Designing a nanobody against ThiS

A phenylalanine near the end of ThiS sets a broad aromatic ring beside a patch rich in alanine and valine, and here a nanobody is modelled to sit. The target is the thiamine biosynthesis protein ThiS from Aliidiomarina. Every structure and outcome below is a computer prediction, not a measurement.

Target sequence: MFIYINQHAIACGSDDTLAKVIRAYCDDHQLHFDEVAVAHNDSLMPRSQWAHQRVVAEQRFSLFSAVAGG

Starting nanobody: QVQLVESGGGLVQPGGSLRLSCVDSRSISDLEFRNWYRQAPGKERELVAALMLYGRTNYADSVKGRFTISRDNAKNTVYLQMRDLKPEDTAVYYCNLLNVRTLEDTPWGQGTQVTVSS

Computed backbone of the complex, before any changes:
Amino acid sequence: MFIYINQHAIACGSDDTLAKVIRAYCDDHQLHFDEVAVAHNDSLMPRSQWAHQRVVAEQRFSLFSAVAGG
Amino acid sequence: QVQLVESGGGLVQPGGSLRLSCVDSRSISDLEFRNWYRQAPGKERELVAALMLYGRTNYADSVKGRFTISRDNAKNTVYLQMRDLKPEDTAVYYCNLLNVRTLEDTPWGQGTQVTVSS
Repeated sequence: MFIYINQHAIACGSDDTLAKVIRAYCDDHQLHFDEVAVAHNDSLMPRSQWAHQRVVAEQRFSLFSAVAGG
Repeated sequence: QVQLVESGGGLVQPGGSLRLSCVDSRSISDLEFRNWYRQAPGKERELVAALMLYGRTNYADSVKGRFTISRDNAKNTVYLQMRDLKPEDTAVYYCNLLNVRTLEDTPWGQGTQVTVSS
């Protein structure tokens, strides 16, 4: 199934967590996992929830730098 | 759009403390960095402190351990707590917000004067 981070469609499994998908995205785009922020509908998603939230097909996330220099 | 309003400056002796406030008339977004800058006479405006996403902070080396940035979302207010003030901290202090999605900052306000003198 697919989800979207910014403009990129991300192939993922039905049991994948948001943390797993974000980490893979960061690796593929040479971003530092500890320095990114993720939002859904302009709401910042707490990092403590990333490991527990499973992704749902067609979900759309925005990813930004959480620190200066982005 | 209403500009941010800085307050809390004043005249203080070396070693003293001040807390600066920056009030926004609108709700502060989760997607904004909150920054304090300062400008001394004849110098460039410099970043002093930033409150970034997920509670991440950055400070200029000259103020680390003495200044603390924080926020109160219920009051739409950003604070700069300054301790152990030194004459070299004398400047006009400004705040702004940087939206991380649009990369746009708020316009500069009037600032608040901090003067550290014996």

Residues are numbered sequentially along each chain, not by an antibody scheme. Each step edits the parent, meaning the best binder so far, and is compared with it.

Problem 1. If M52K and Y54W, both in CDR2, were adopted, would they be worth keeping?

Solution. No, predicted binding declines sharply. Binder Met52 rests on target Val67 and Ala68. Binder Tyr54 lies against target Ala37, Leu44, Arg47, Trp50 and Ala66, and hydrogen-bonds to the backbone of Val38 and Met45. The variant has no reliable placement. A charge on a nonpolar patch or an oversized ring could each be responsible.

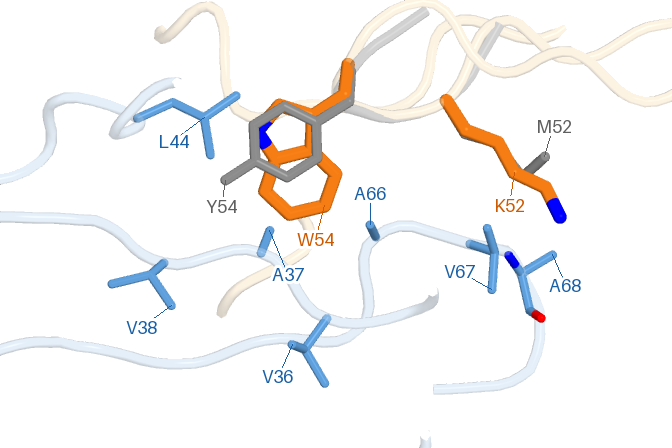
Y54W and M52K laid onto the parent's pose near target Val38, Leu44 and Val67, with old side chains gray, new ones orange and target residues blue. In every panel, a dashed line is a polar contact in that particular model; some don't hold up in repeat predictions, and the text doesn't count them.

Problem 2. Suppose Y54V is introduced alone. What happens to binding?

Solution. Predicted binding drops steeply, and the model cannot settle on a complex. Valine keeps some hydrophobic character, but is probably too short to fill the tyrosine's place and has no hydroxyl to offer the target backbone.

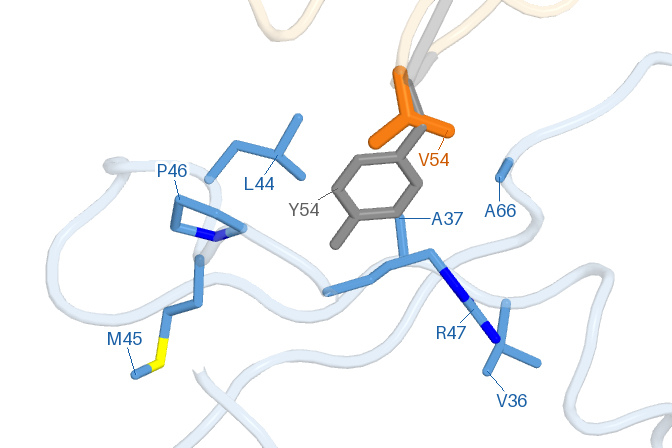
Y54V laid onto the parent's pose near target Ala37, Leu44 and Arg47.

Problem 3. Consider M52L together with L98K in CDR3. Are they worth it?

Solution. Probably, yes: a gain in binding is predicted. Binder Leu52 keeps target Val67 and trades Ala68 for Gly69. Binder Leu98 has no lasting contact, whereas Lys98 reaches target Gly69 and Gly70, where its positive charge could suit the chain's terminal carboxylate.

Elsewhere, binder Phe33 adds target Gly69, binder Leu47 meets target Gly70, and binder Tyr37 hydrogen-bonds to that glycine's backbone. Binder Arg56 and Arg101 let go of target Val67 and Phe64, respectively. A better hold on the target's tail may explain the gain, though neither edit can claim it alone. Both enter the parent.

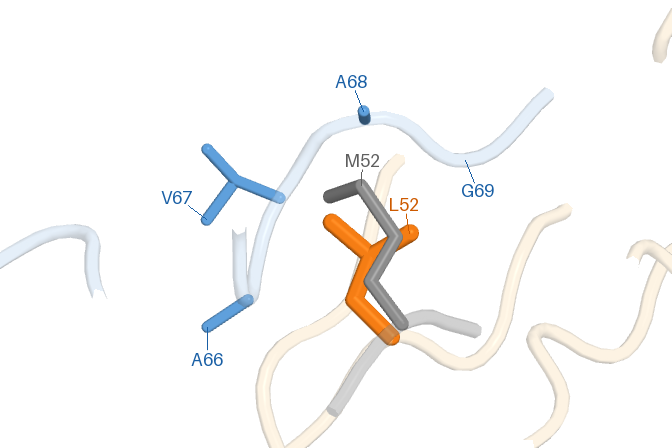
M52L beside target Val67, Ala68 and Gly69.

Problem 4. Does Y54R reduce the binder's affinity for the target?

Solution. Yes, predicted affinity falls greatly, and no convincing complex emerges. Arginine can donate hydrogen bonds, but it replaces a well-packed ring with a flexible, charged chain that target Arg47 may repel.

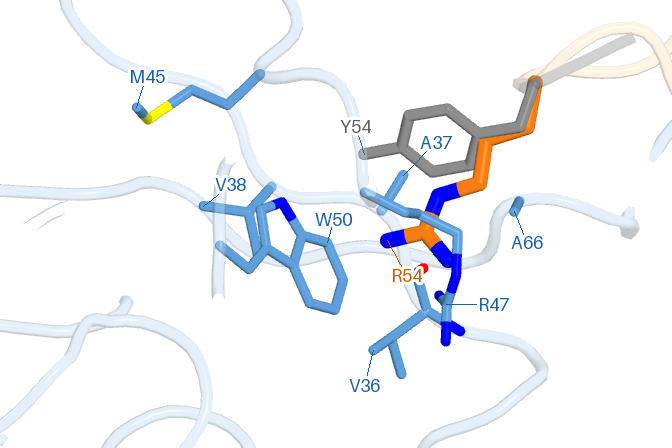
Y54R laid onto the parent's pose near target Val38, Arg47 and Trp50.

Problem 5. If R101K in CDR3 were adopted, would it be worth keeping?

Solution. Yes, modelled binding improves. Binder Arg101 forms a salt bridge with target Asp42. Lysine preserves it and also lies against target Phe64, so its slimmer chain seems to serve both the acid and the ring. The parent now carries Lys101.

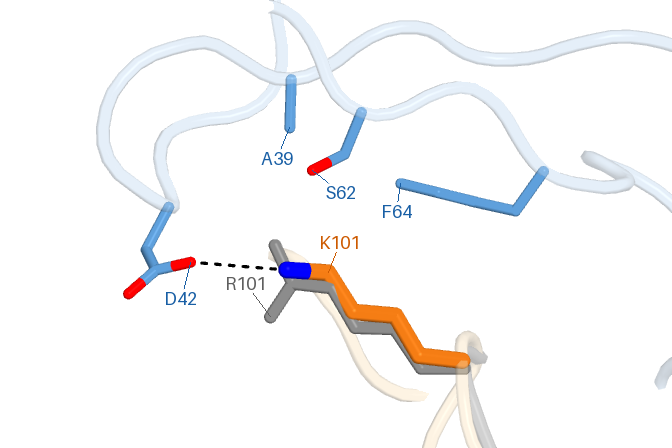
R101K beside target Asp42, Ser62 and Phe64.

Problem 6. Suppose L53M is introduced in CDR2. What happens to binding?

Solution. It is predicted to decrease greatly. Binder Leu53 nestles against target Leu44, Phe64 and Ala66, sharing a backbone hydrogen bond with Ala66. With methionine the placement becomes uncertain, suggesting that leucine's compact, branched shape matters as well as its hydrophobicity.

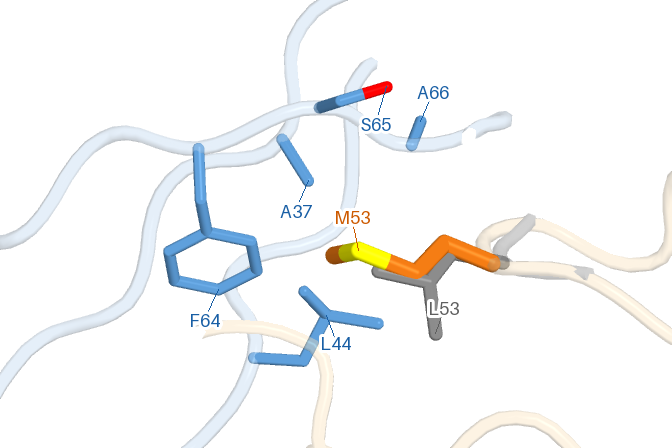
L53M laid onto the parent's pose near target Leu44, Phe64 and Ala66.

Problem 7. Consider D30N in CDR1. Is it worth it?

Solution. Probably not; binding is predicted to fall a long way, with no dependable pose. Binder Asp30 only grazes target Leu44, and asparagine is about the same size but neutral. The contacts do not explain so large an effect.

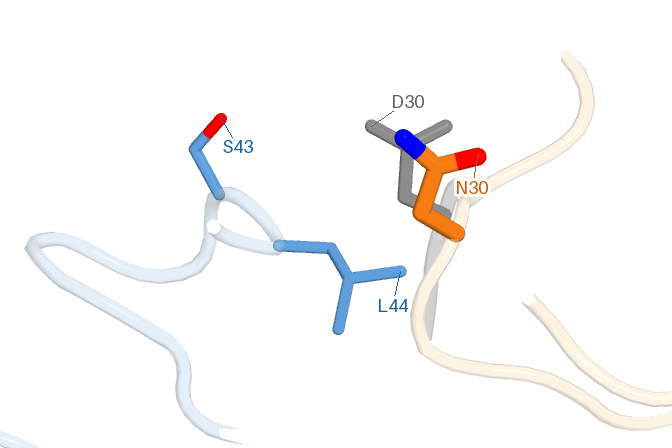
D30N laid onto the parent's pose near target Ser43 and Leu44.

Problem 8. Do D30F and L52P together reduce affinity?

Solution. Yes, computed affinity plunges and the binder's position is unresolved. Phenylalanine puts a bulky ring at a marginal contact. Proline removes the leucine touching target Val67 and Gly69 and may distort CDR2. Their effects cannot be separated.

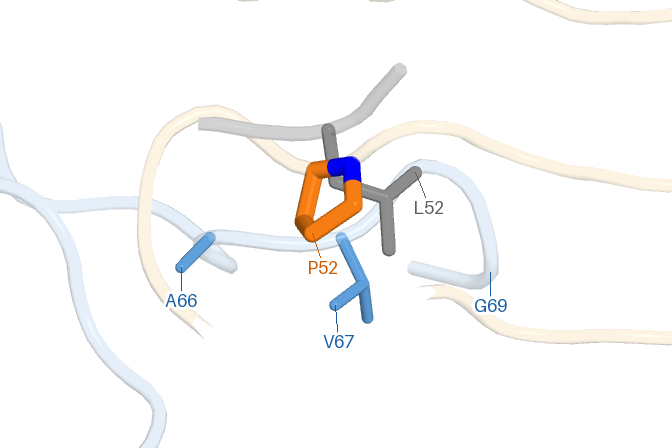
L52P beside target Ala66, Val67 and Gly69.

Problem 9. If L53F were adopted, would it be worth keeping?

Solution. No, predicted binding declines sharply. The ring retains the leucine's packing partners and adds target Ala37, but the backbone hydrogen bond to target Ala66 disappears. Binder Phe33 also loses target Ala66, while binder Leu47 loses its contact with target Gly70 and binder Asn35 its hydrogen bond there. The extra bulk may push the tail out of place.

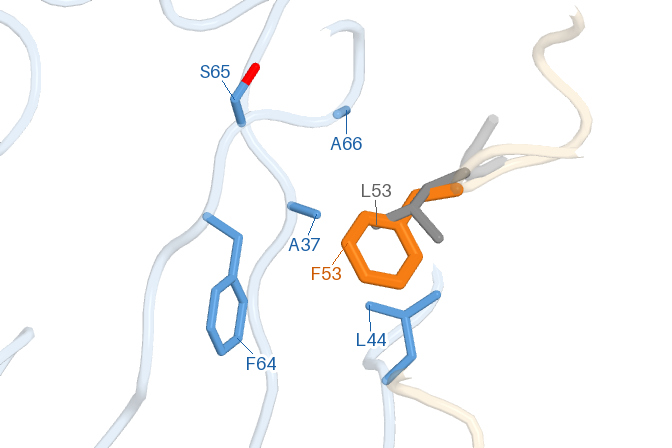
L53F beside target Ala37, Leu44, Phe64 and Ala66.

Problem 10. Suppose Y54Q is introduced. What happens to binding?

Solution. A large decrease is predicted, without a trustworthy pose. Glutamine can form hydrogen bonds, but presumably cannot replace the broad face that tyrosine presents to target Ala37, Leu44 and their neighbors.

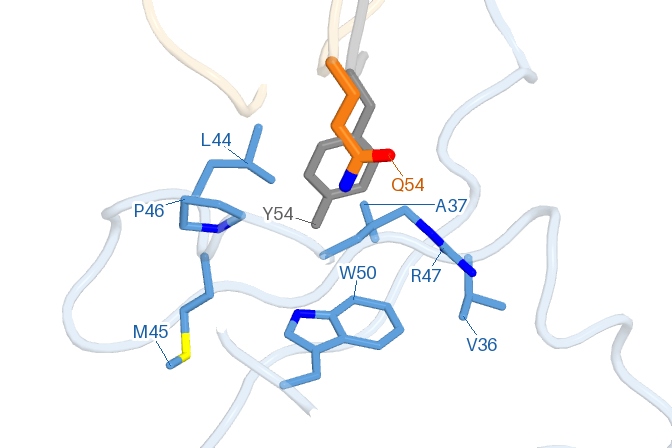
Y54Q laid onto the parent's pose near target Ala37, Leu44 and Trp50.

Problem 11. Consider F33V with N35T, both in CDR1. Are they worth it?

Solution. Probably not; modelled binding is far weaker and the docking uncertain. Binder Phe33 runs along target Ala66 through Gly69, and binder Asn35 touches target Gly70 and hydrogen-bonds to its backbone. Both replacements have less reach, and either might release the tail.

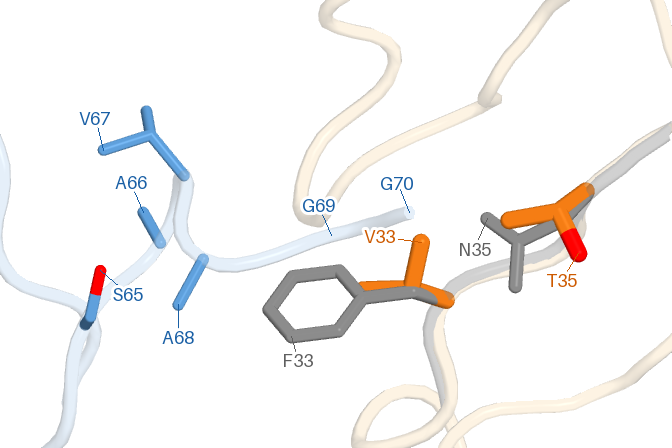
F33V and N35T laid onto the parent's pose near target Ala66 through Gly70.

Problem 12. Do Y54I and V100W, in CDR2 and CDR3, reduce affinity?

Solution. Yes, predicted affinity drops heavily, and no firm pose remains. Isoleucine lacks the tyrosine's ring and hydroxyl, while tryptophan may crowd the spot where binder Val100 meets target Phe64. Earlier results make position 54 suspect, but this pair cannot apportion the loss.

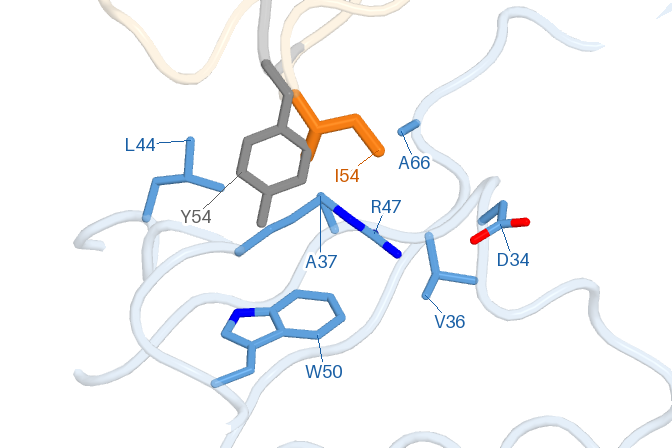
Y54I beside target Ala37, Leu44, Arg47 and Trp50.

Problem 13. If Y54R were adopted now that the parent carries Lys101, would it be worth keeping?

Solution. No, predicted binding again declines sharply, with no credible placement. The altered CDR3 apparently cannot compensate for losing the tyrosine's packing and its bonds to target Val38 and Met45.

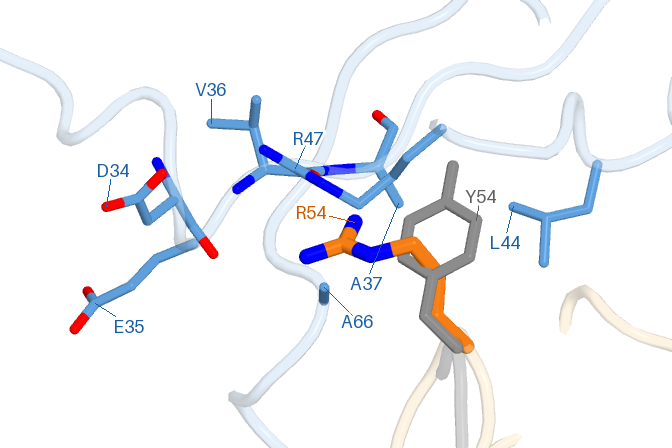
Y54R laid onto the parent's pose near target Ala37, Leu44 and Arg47.

Problem 14. Suppose L31I is introduced in CDR1. What happens to binding?

Solution. Computed binding decreases greatly, and the complex is poorly defined. Binder Leu31 fits among target Ala39, Asp42, Leu44 and Phe64. Isoleucine has the same volume but branches nearer the backbone, which may spoil that fit.

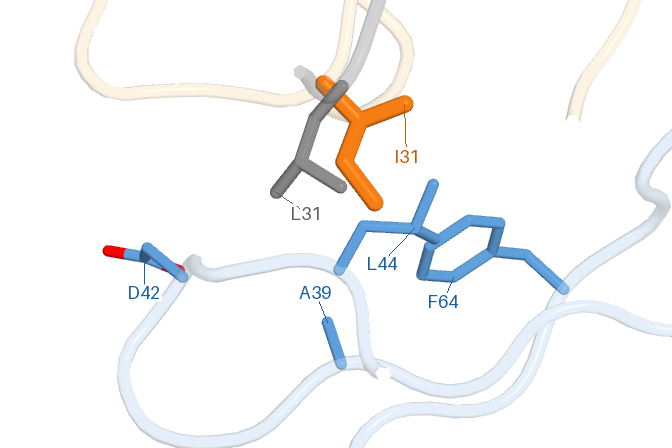
L31I laid onto the parent's pose near target Ala39, Asp42, Leu44 and Phe64.

Problem 15. Consider V100M. Is it worth it?

Solution. Probably not; binding is predicted to fall substantially. Methionine touches target Phe64 just as valine does, but binder Phe33 loses target Gly69, and binder Asn35 and Tyr37 lose their hydrogen bonds to target Gly70. The longer side chain may shift the binder enough to loosen the tail.

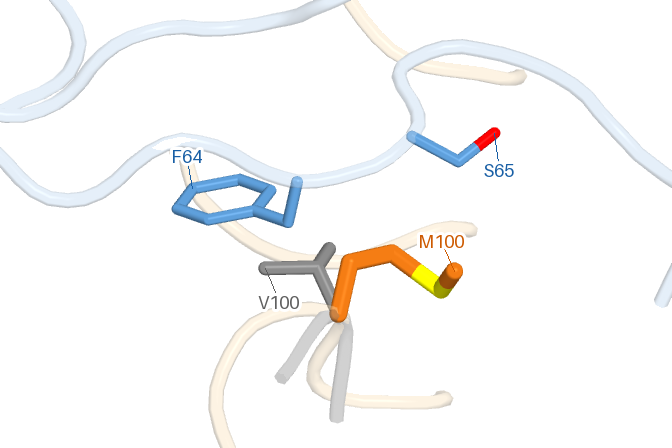
V100M beside target Phe64 and Ser65.

Problem 16. Do L52N and K98Y together reduce affinity?

Solution. Yes, modelled affinity is much lower, with no assured pose. Asparagine brings a polar group where leucine meets target Val67 and Gly69. Tyrosine removes the charge of binder Lys98, which in this parent touches target Gly70 and hydrogen-bonds to its backbone. Either could be costly.

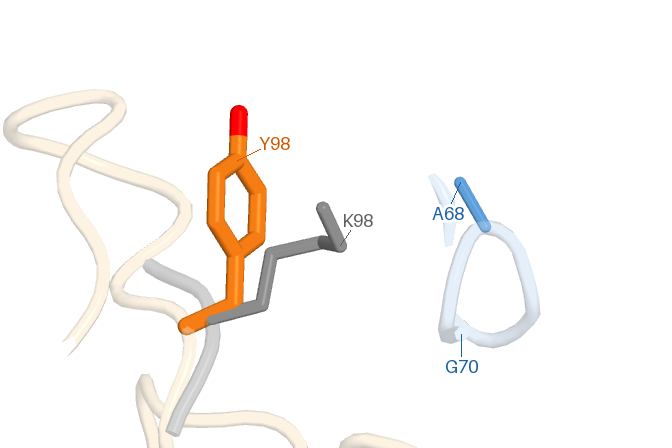
K98Y laid onto the parent's pose near target Ala68 and Gly70.

Problem 17. If N35S were adopted, would it be worth keeping?

Solution. No, predicted binding declines sharply. Serine seems too short to hold target Gly70 as asparagine does, and makes no lasting contact. Binder Tyr37 and Lys98 lose their hydrogen bonds to that glycine too. Binder Asn58 gains one, apparently too little to replace the network.

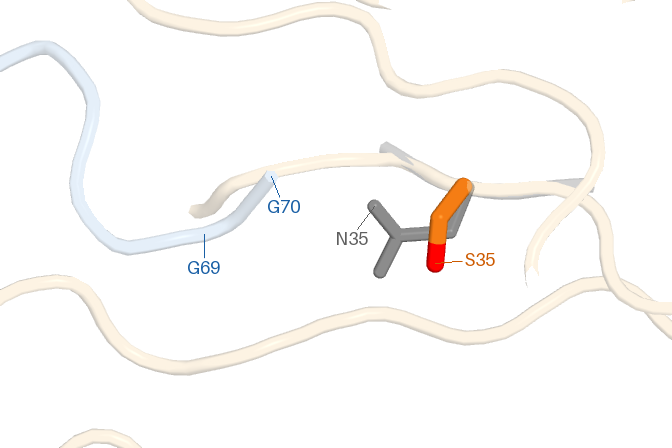
N35S beside target Gly69 and Gly70.

Problem 18. Suppose F33I is introduced. What happens to binding?

Solution. Predicted binding increases. Binder Phe33 spans target Ala66 through Gly69, whereas isoleucine touches only Gly69. Around it, binder Leu47 gains target Gly69, binder Leu52 moves from target Gly69 to Ala68, and binder Leu53 trades target Phe64 for Ala37. Binder Tyr37 gives up its hydrogen bond to target Gly70. The smaller side chain may let the tail settle more comfortably, though the contacts alone do not establish why. The edit is kept.

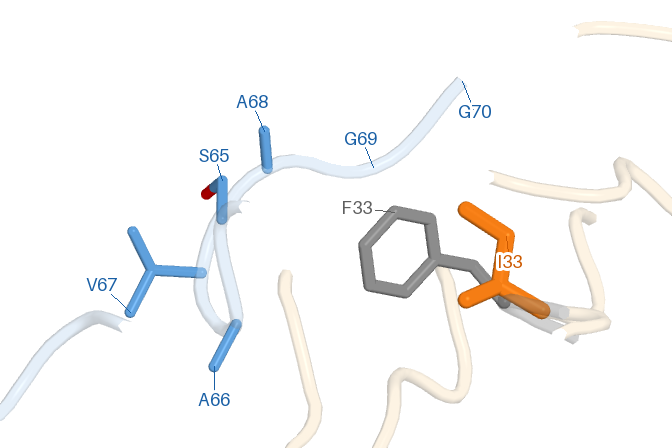
F33I beside target Ala66, Val67, Ala68 and Gly69.

The best design combines F33I, M52L, L98K and R101K. Its interface is modelled with confidence, and it is predicted to bind far better than the starting nanobody.

Final sequence: QVQLVESGGGLVQPGGSLRLSCVDSRSISDLEIRNWYRQAPGKERELVAALLLYGRTNYADSVKGRFTISRDNAKNTVYLQMRDLKPEDTAVYYCNLKNVKTLEDTPWGQGTQVTVSS

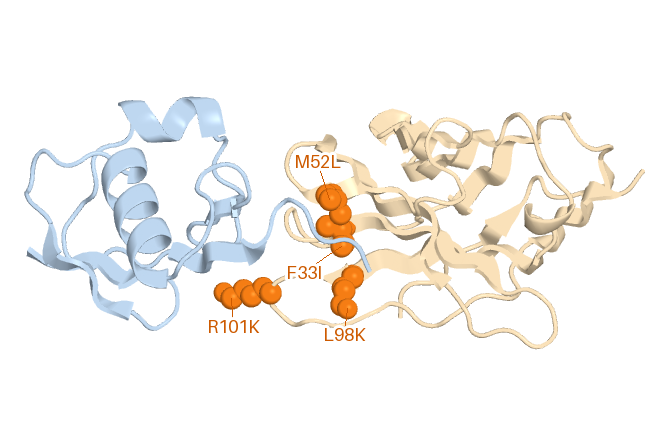
The whole final complex, with the target pale blue, the binder pale orange and side chains that differ from the start as orange spheres.

The predictions favor a binder that holds both the body of ThiS and its tail. On the body, they favor tyrosine at binder position 54, packing against target Ala37, Leu44 and Arg47 while hydrogen-bonding to the backbone of Val38 and Met45. Leucines at binder positions 31 and 53 suit the surface around target Leu44. Beside target Phe64, the preference is for a compact valine at binder position 100 and a lysine at 101 that pairs with target Asp42.

Along the tail, the predictions favor aliphatic side chains, binder Ile33 and Leu52, against target Val67 through Gly69, with binder Asn35 and Lys98 hydrogen-bonding to target Gly70. The case for Leu52 and Lys98 rests on paired edits. In the binder, the predictions argue against replacing Tyr54, reshaping Leu31 or Leu53, enlarging Val100, shortening Asn35 and, for reasons the contacts leave open, changing Asp30.